Shaping a minibinder against a 60S acidic ribosomal protein

The target was a 60S acidic ribosomal protein family member from Mesangiospermae, possibly one domain of it.

Target sequence: MGVFSFVCKSKGGEWTAKQHEGDLEASASSTYDLQRKLVQTALSADSSGGVQSSFSLVSPTSAVFVVVIGGGGGGGFAAGGGREEEGRI

Starting binder, 89 residues: SKKYSEEQLEEIRIRAEIKMHTYILLNPKDFNPGEIPQPTVDGDKETWTIRGKKGKILNVTLDLSMPTLSLETNDGEELYYDLDVSSLQ

Structure prediction before any mutation:
């Protein structure tokens, strides 16, 4: 399973995405085309399974796109622990 | 005293949205991937209410004064993140 997080910025009519805590990049003239490119880019890095993704604008010129590959459509996640592994303060 | 620039505040929001998207995508039994709604803003606090499957609700609070992100479900699960962006690039 791979989690790919992208920060997307708009500049001069072009959207550019850079992977958060990674090296993947892409650009496109629309957020729709950018999302398609980013999925292909993530699949080139991790071909282990199916794709799920989610997109949102943070501002008129910035956005977040997260792609999960091989996250499992079977409905069984490991118990409890995954919800806390990123979150302790 | 708060010392975050507008660019730093946007980065804090971007990091918060990454955590929200990641949580939703890693919990497909409870939540659907899709559009994250606009938050309700009250001073330094921004809140989201994300409705999921079978009556699940994810309440998200971003406190820009700390800064912290909390993710809480209506069945009592909680995650907290420190979103400190003072680290240099």
């Amino acid at each position: 399973m791979g989690v790919f997080s992208f920060v997307c910025k708009s500049k001069g009519g072009e959207w550019t995405a850079k992977q958060h805590e990674g090296d993947l990049e892409a650009s496109a003239s629309s957020t729709y085309d950018l999302q398609r490119k980013l999925v292909q880019t993530a699949l080139s890095a991790d071909s282990s399974g199916g794709v799920q993704s989610s997109f949102s604008l943070v501002s008129p010129t910035s956005a977040v796109f997260v792609v999960v590959i091989g996250g499992g459509g079977g409905g069984g996640f490991a118990a409890g622990g995954g919800r806390e592994e990123e979150g302790r303060i | 005293s708060k010392k975050y620039s507008e660019e730093q505040l946007e980065e804090i929001r971007i990091r918060a949205e990454i955590k929200m998207h990641t949580y939703i995508l890693l919990n497909p039994k409870d939540f659907n991937p899709g559009e994250i709604p606009q938050p309700t803003v009250d001073g330094d606090k921004e809140t989201w209410t994300i409705r999921g499957k079978k009556g699940k609700i994810l309440n998200v609070t971003l406190d820009l004064s700390m800064p912290t992100l909390s993710l809480e479900t209506n069945d009592g699960e909680e995650l907290y993140y420190d979103l400190d962006v003072s680290s240099l690039q």

The site was a set of target strands rich in valine and serine, crossed by the binder's first helix. Along that helix, I14 lay against target V7, V58 and V64, I18 against target S5, H20 and V64, and L25 against target Q52, S53, S54, V66 and V68. Binder E10, E17 and H21 hydrogen-bonded to target serines, as did the backbone of binder loop residue G34.

All structures and outcomes here were computed, and only experiments could confirm them. Each step made replacements in the binder and was compared with the baseline, the best design up to then.

1. N27Y+Y80H was predicted to be tolerated, with no real gain, and the baseline stayed. Loop residue N27 had no lasting target contact, whereas tyrosine reached target R83. The binder shifted, however, and its L26 left target V68. Position 80, in the binder's fifth strand, stayed out of the interface.

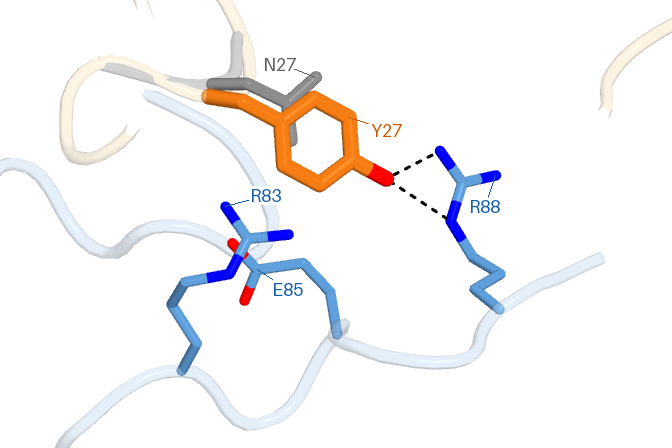
N27Y near target R83, E85 and R88, with the old binder overlaid on the new pose, the old side chain gray, the new one orange and target residues blue. Dashes in these pictures mark polar contacts in a single prediction; only those that persist from model to model count as bonds in the text.

2. L26K+Q38M made little predicted difference and was not kept. In the first helix, lysine retained leucine's contact with target M1 but not with V68, while the binder moved and its R13 met target V58. Loop position 38 made no stable contact in either form.

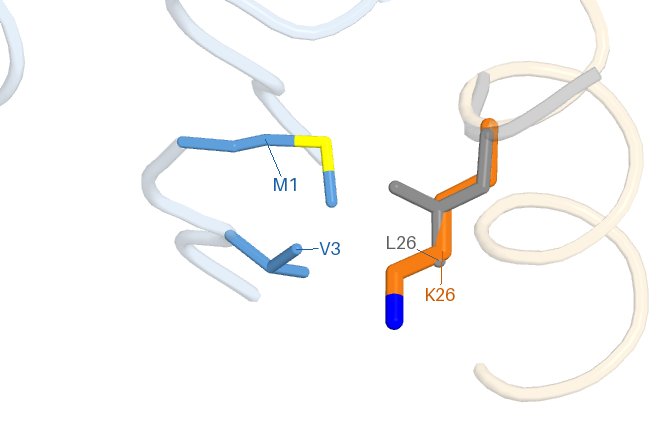
L26K beside target M1 and V3, with the old binder overlaid on the new pose.

3. H21N+Q38M was predicted to be advantageous and became the baseline. Asparagine kept histidine's hydrogen bonds to target S54 and S56 but packed only against S54 and V66, no longer against F55, S56 and V64. Binder M38 grazed target L57, and binder I36 settled onto target S56. A smaller polar side chain may have satisfied the serines while leaving the loop more room, although neither replacement was tested alone.

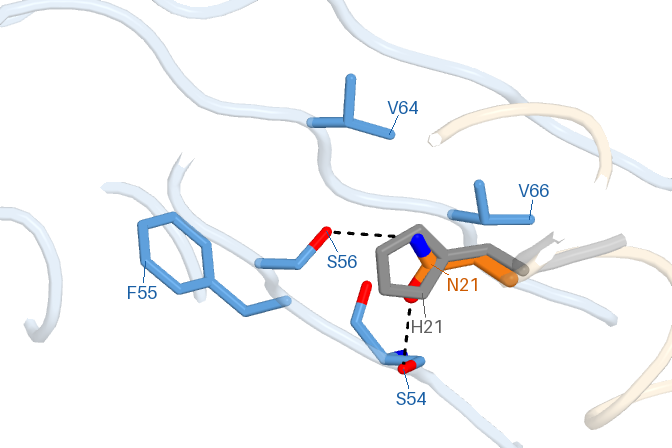
H21N with target S54, F55, S56, V64 and V66.

4. For I18V+E78D, the prediction was strongly damaging, and the pair was dropped. Binder I18 had spanned target S5, H20 and V64, but valine, one carbon shorter, reached only V64. The binder shifted and its I36 lost target S56. Since strand position 78 lay outside the interface, poorer filling at 18 seemed the likelier cause.

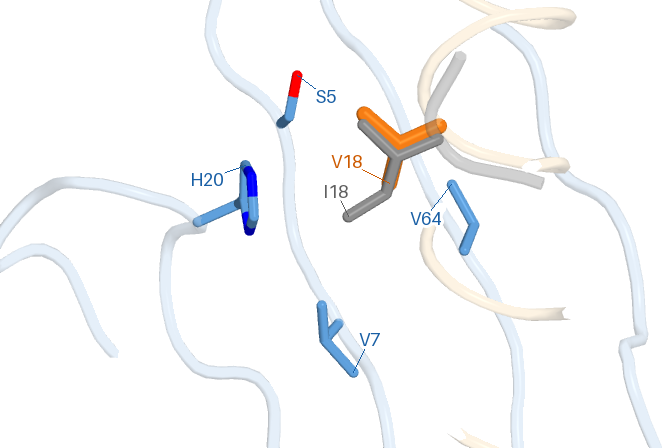
I18V among target S5, V7, H20 and V64.

5. R13F+T22F came out as tolerated in the prediction, leaving the baseline unchanged. In the first helix, T22 had only skimmed the target, whereas phenylalanine packed against its nonpolar M1, V3 and V68. F13 made less contact with target V58 than arginine had. As the binder moved, its E10 traded a hydrogen bond to target S62 for a salt bridge with K9, and its E11 bonded to target H20. Binder I14 and L26 lost target V58 and V68 respectively, so gains and losses may have cancelled.

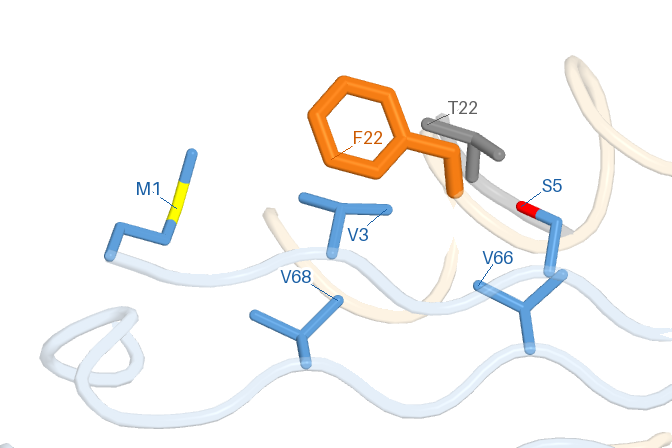
T22F with target M1, V3, S5, V66 and V68.

6. K29Q+Y81W was predicted to be neutral and was not adopted. Loop residue K29 had no lasting contact in this baseline, and glutamine merely brushed target G74. In the fifth strand, tryptophan lost tyrosine's contact with target E86, suggesting that this contact mattered little.

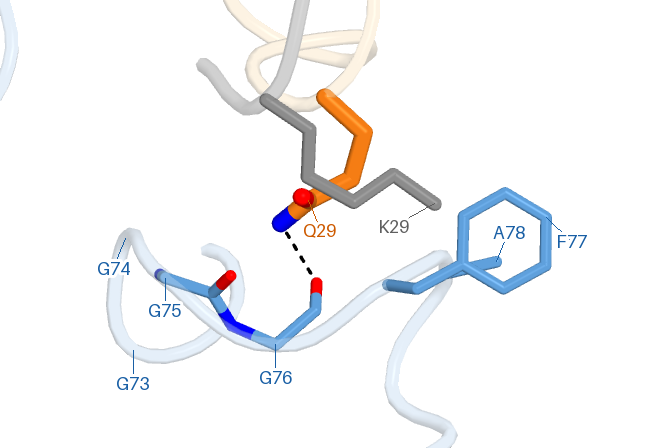
K29Q beside the target stretch from G73 to A78.

7. N21Y+E77D was predicted to be severely damaging and was discarded. The binder could not be placed with confidence, so its new contacts were unknown. Binder N21 had bonded to target S54 and S56, while strand residue E77 had no steady partner. Tyrosine may have been too bulky for position 21, but this remained a guess.

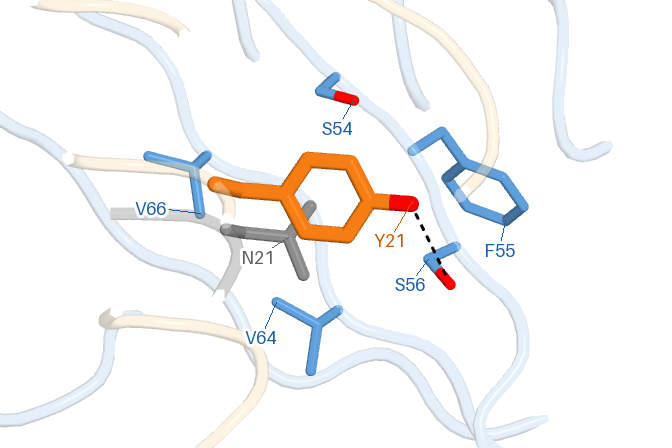
N21Y with target S54, F55, S56, V64 and V66.

8. With I14V+K19S, the predicted effect was damaging, so the baseline held. Valine kept isoleucine's contact with target V7 but lost V58. Further along the helix, serine gave up lysine's salt bridge with target E86 and only grazed I89. Either loss could have mattered, and a new salt bridge between binder E10 and target K9 evidently did not compensate.

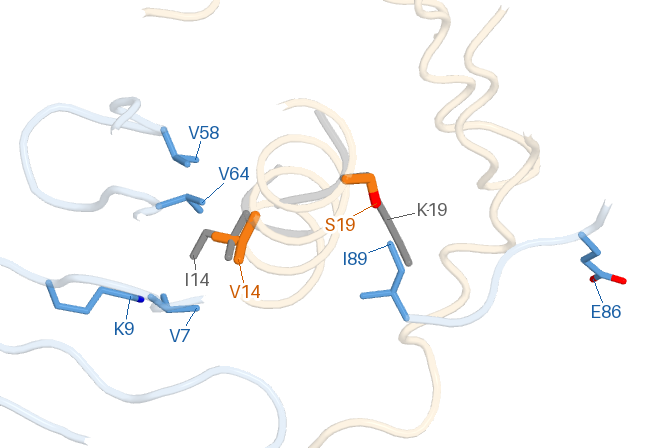
I14V+K19S with target V7, K9, V58, V64, E86 and I89.

9. E17H+L26K gave an advantageous prediction, and both were carried forward. Like glutamate, histidine hydrogen-bonded to target S56 and lay against V58 and V64. K26 only brushed target M1 and V3, where leucine had packed against M1 and V68, and binder I14 lost target V58. The gains lay elsewhere: binder N21 bonded to the backbone of target F55, and binder G34 formed backbone-to-backbone hydrogen bonds with target S53 and F55. This strand-like pairing plausibly explained the improvement, though it could not be assigned to either replacement.

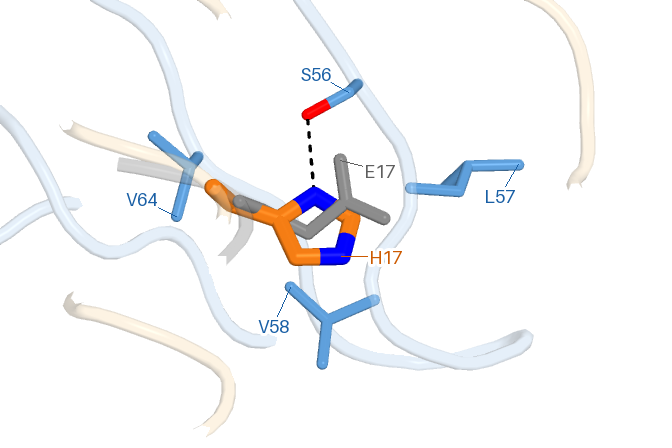
E17H with target S56, L57, V58 and V64.

10. I14V+E35D was predicted to be tolerated but did not displace the baseline. Binder I14 now touched only target V7, whereas valine met V7, H20 and V64. In the loop, aspartate kept glutamate's contact with target F55. Valine was thus acceptable here, suggesting that the damage in step 8 came from K19S or depended on the earlier baseline.

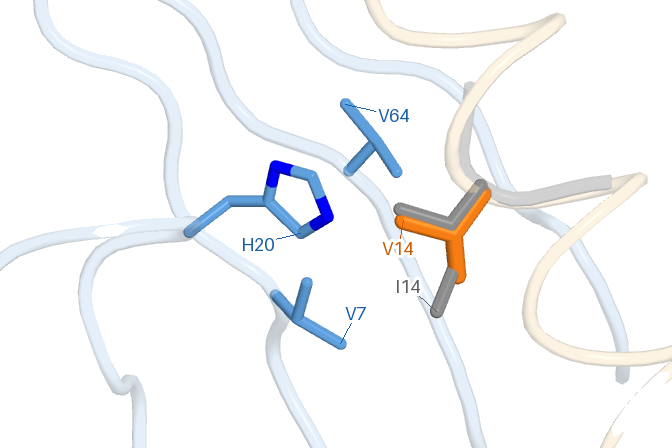
I14V with target V7, H20 and V64.

11. T22I+E35D left the prediction essentially unchanged and was set aside. Isoleucine packed against target V3 and V66, where threonine had only grazed V66, while D35 made slighter contact with target F55 than glutamate had. As in step 5, added nonpolar contact at binder position 22 came with no net benefit.

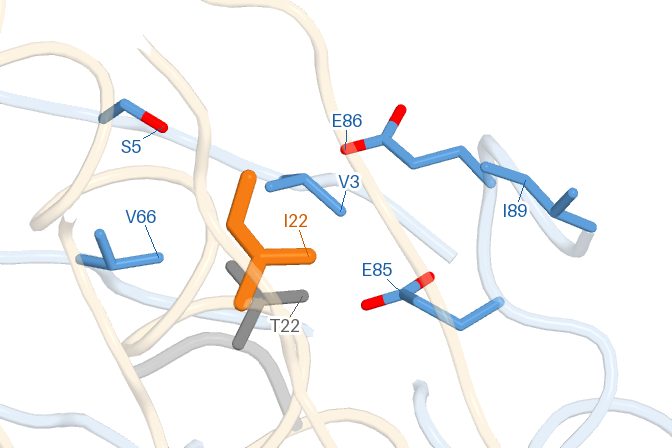
T22I with target V3, S5, V66, E85, E86 and I89.

12. N21L+Y81F was predicted to be tolerated, and the baseline remained. Leucine lost asparagine's hydrogen bonds but packed more broadly, against target S54, F55, S56, V64 and V66. Binder position 81 made no lasting contact before or after. Nonpolar packing by a similarly shaped side chain apparently could stand in for the polar bonds.

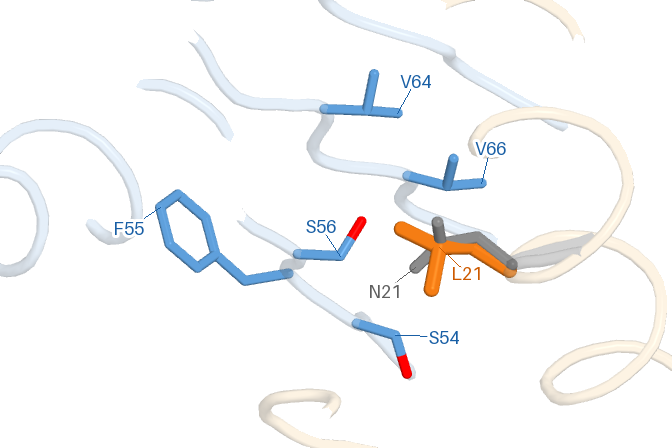
N21L with target S54, F55, S56, V64 and V66.

13. T61N+S87P was predicted to be advantageous and set a new baseline. Neither position 61, in the third strand, nor loop position 87 held a target contact before or after. The binder shifted, its I14 regaining target V58, its L25 adding target V67 and its M38 leaving target L57. An indirect effect on the binder's shape was possible, but contacts at the replaced positions did not explain the gain.

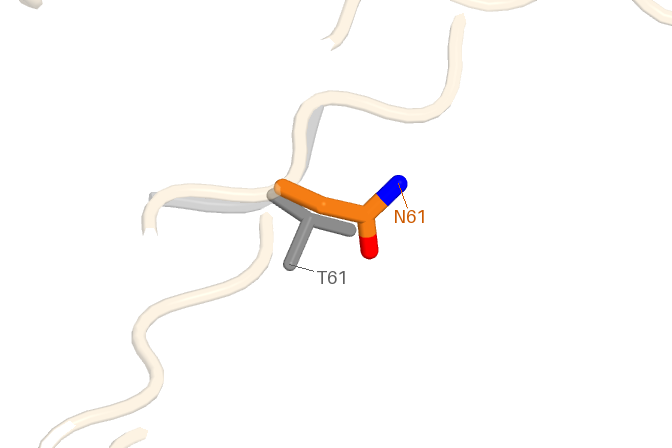
T61N, with the old binder overlaid on the new pose and no target residue near enough to draw.

14. L25G+N32T proved heavily damaging in the prediction and was rejected. Leucine had covered target Q52, S53, S54, V66, V67 and V68, while glycine scarcely reached Q52 and V68. The binder moved, its K26 meeting target M1, but its G34 lost the backbone pairing and its N21 the bond to target F55. Loop position 32 had no steady contact either way, so the likelier cause was glycine, which removed a broad nonpolar contact and also tends to destabilize helices.

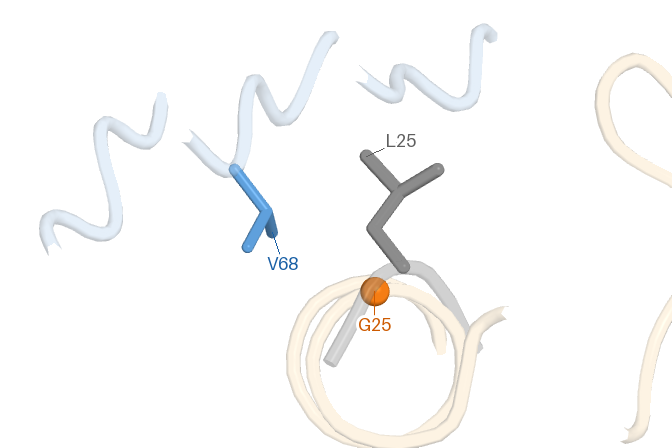
L25G near target V68, with the old binder overlaid on the new pose.

15. N21T+E35F was predicted to be damaging and was not retained. Threonine still touched target S54 and V66 but made none of asparagine's hydrogen bonds. F35 only skimmed target F55, against which glutamate had packed, and binder L25 lost target V67. Unlike leucine, threonine offered no extra packing in exchange for the bonds, a plausible cause, though E35F may have contributed.

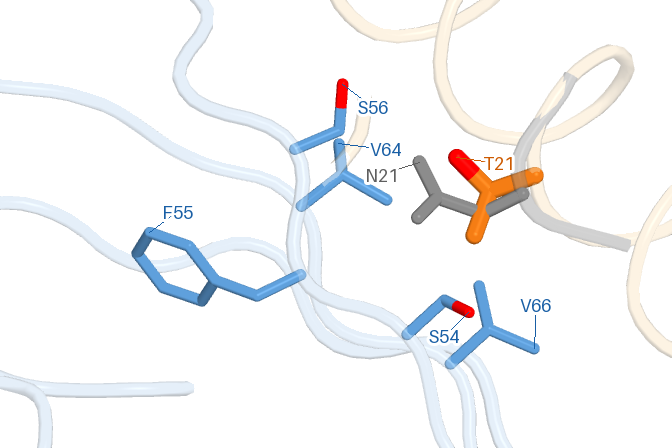
N21T with target S54, F55, S56, V64 and V66.

16. For N21M+L25I, the predicted outcome was strongly damaging, and the baseline stood. Methionine lacked asparagine's hydrogen bonds but touched the same target residues as the tolerated L21. Isoleucine at 25 lost target S54 and V67. Binder G34 also lost its backbone pairing, and binder R13 left target V58. Isoleucine's branching near the backbone may have spoiled the fit, although methionine's length could not be ruled out.

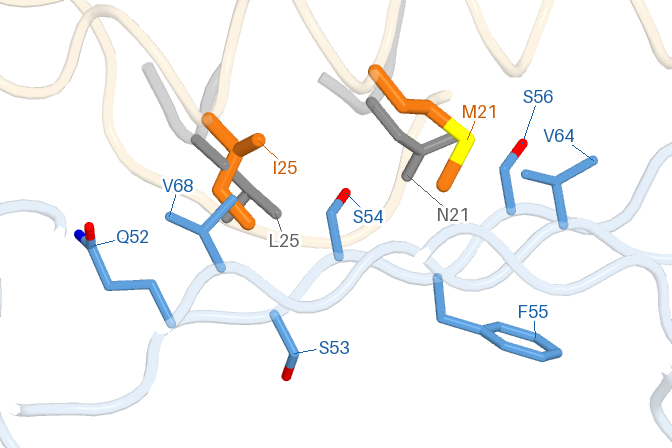
N21M+L25I with target Q52, S53, S54, F55, S56, V64 and V68.

The best design came from step 13 and was predicted to be far better than the start, with a confidently modelled interface. It carried E17H+H21N+L26K+Q38M+T61N+S87P.

Final sequence: SKKYSEEQLEEIRIRAHIKMNTYILKNPKDFNPGEIPMPTVDGDKETWTIRGKKGKILNVNLDLSMPTLSLETNDGEELYYDLDVSPLQ

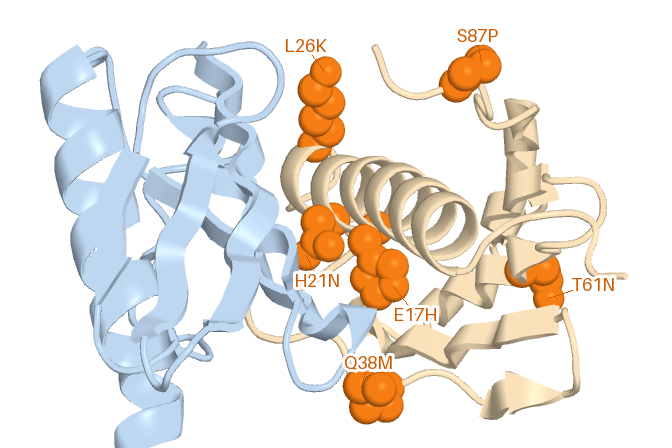
The whole final complex, with the target pale blue, the binder pale orange and side chains that differ from the start as orange spheres.

For this target, the predictions favored a helix laying nonpolar side chains over the valines and polar ones beside the serines. Binder L25 and I18 appeared central, with isoleucine, or in one setting valine, at 14. Position 21 suited asparagine, bonding to target S54, S56 and the F55 backbone, or the similarly shaped leucine. Binder H17 and E10 supplied hydrogen bonds to target S56 and S62 respectively, and binder R13 rested on target V58. The favored design also paired its loop backbone with the target strand, G34 with target S53 and F55, and I36 with target F55.

The predictions disfavored designs with valine at binder position 18, glycine or isoleucine at 25, tyrosine, threonine or methionine at 21, or serine at 19, though each was tested only alongside another replacement. Designs with extra contacts at 22 or 27 showed no predicted gain, while those that lost the G34 backbone pairing fared much worse.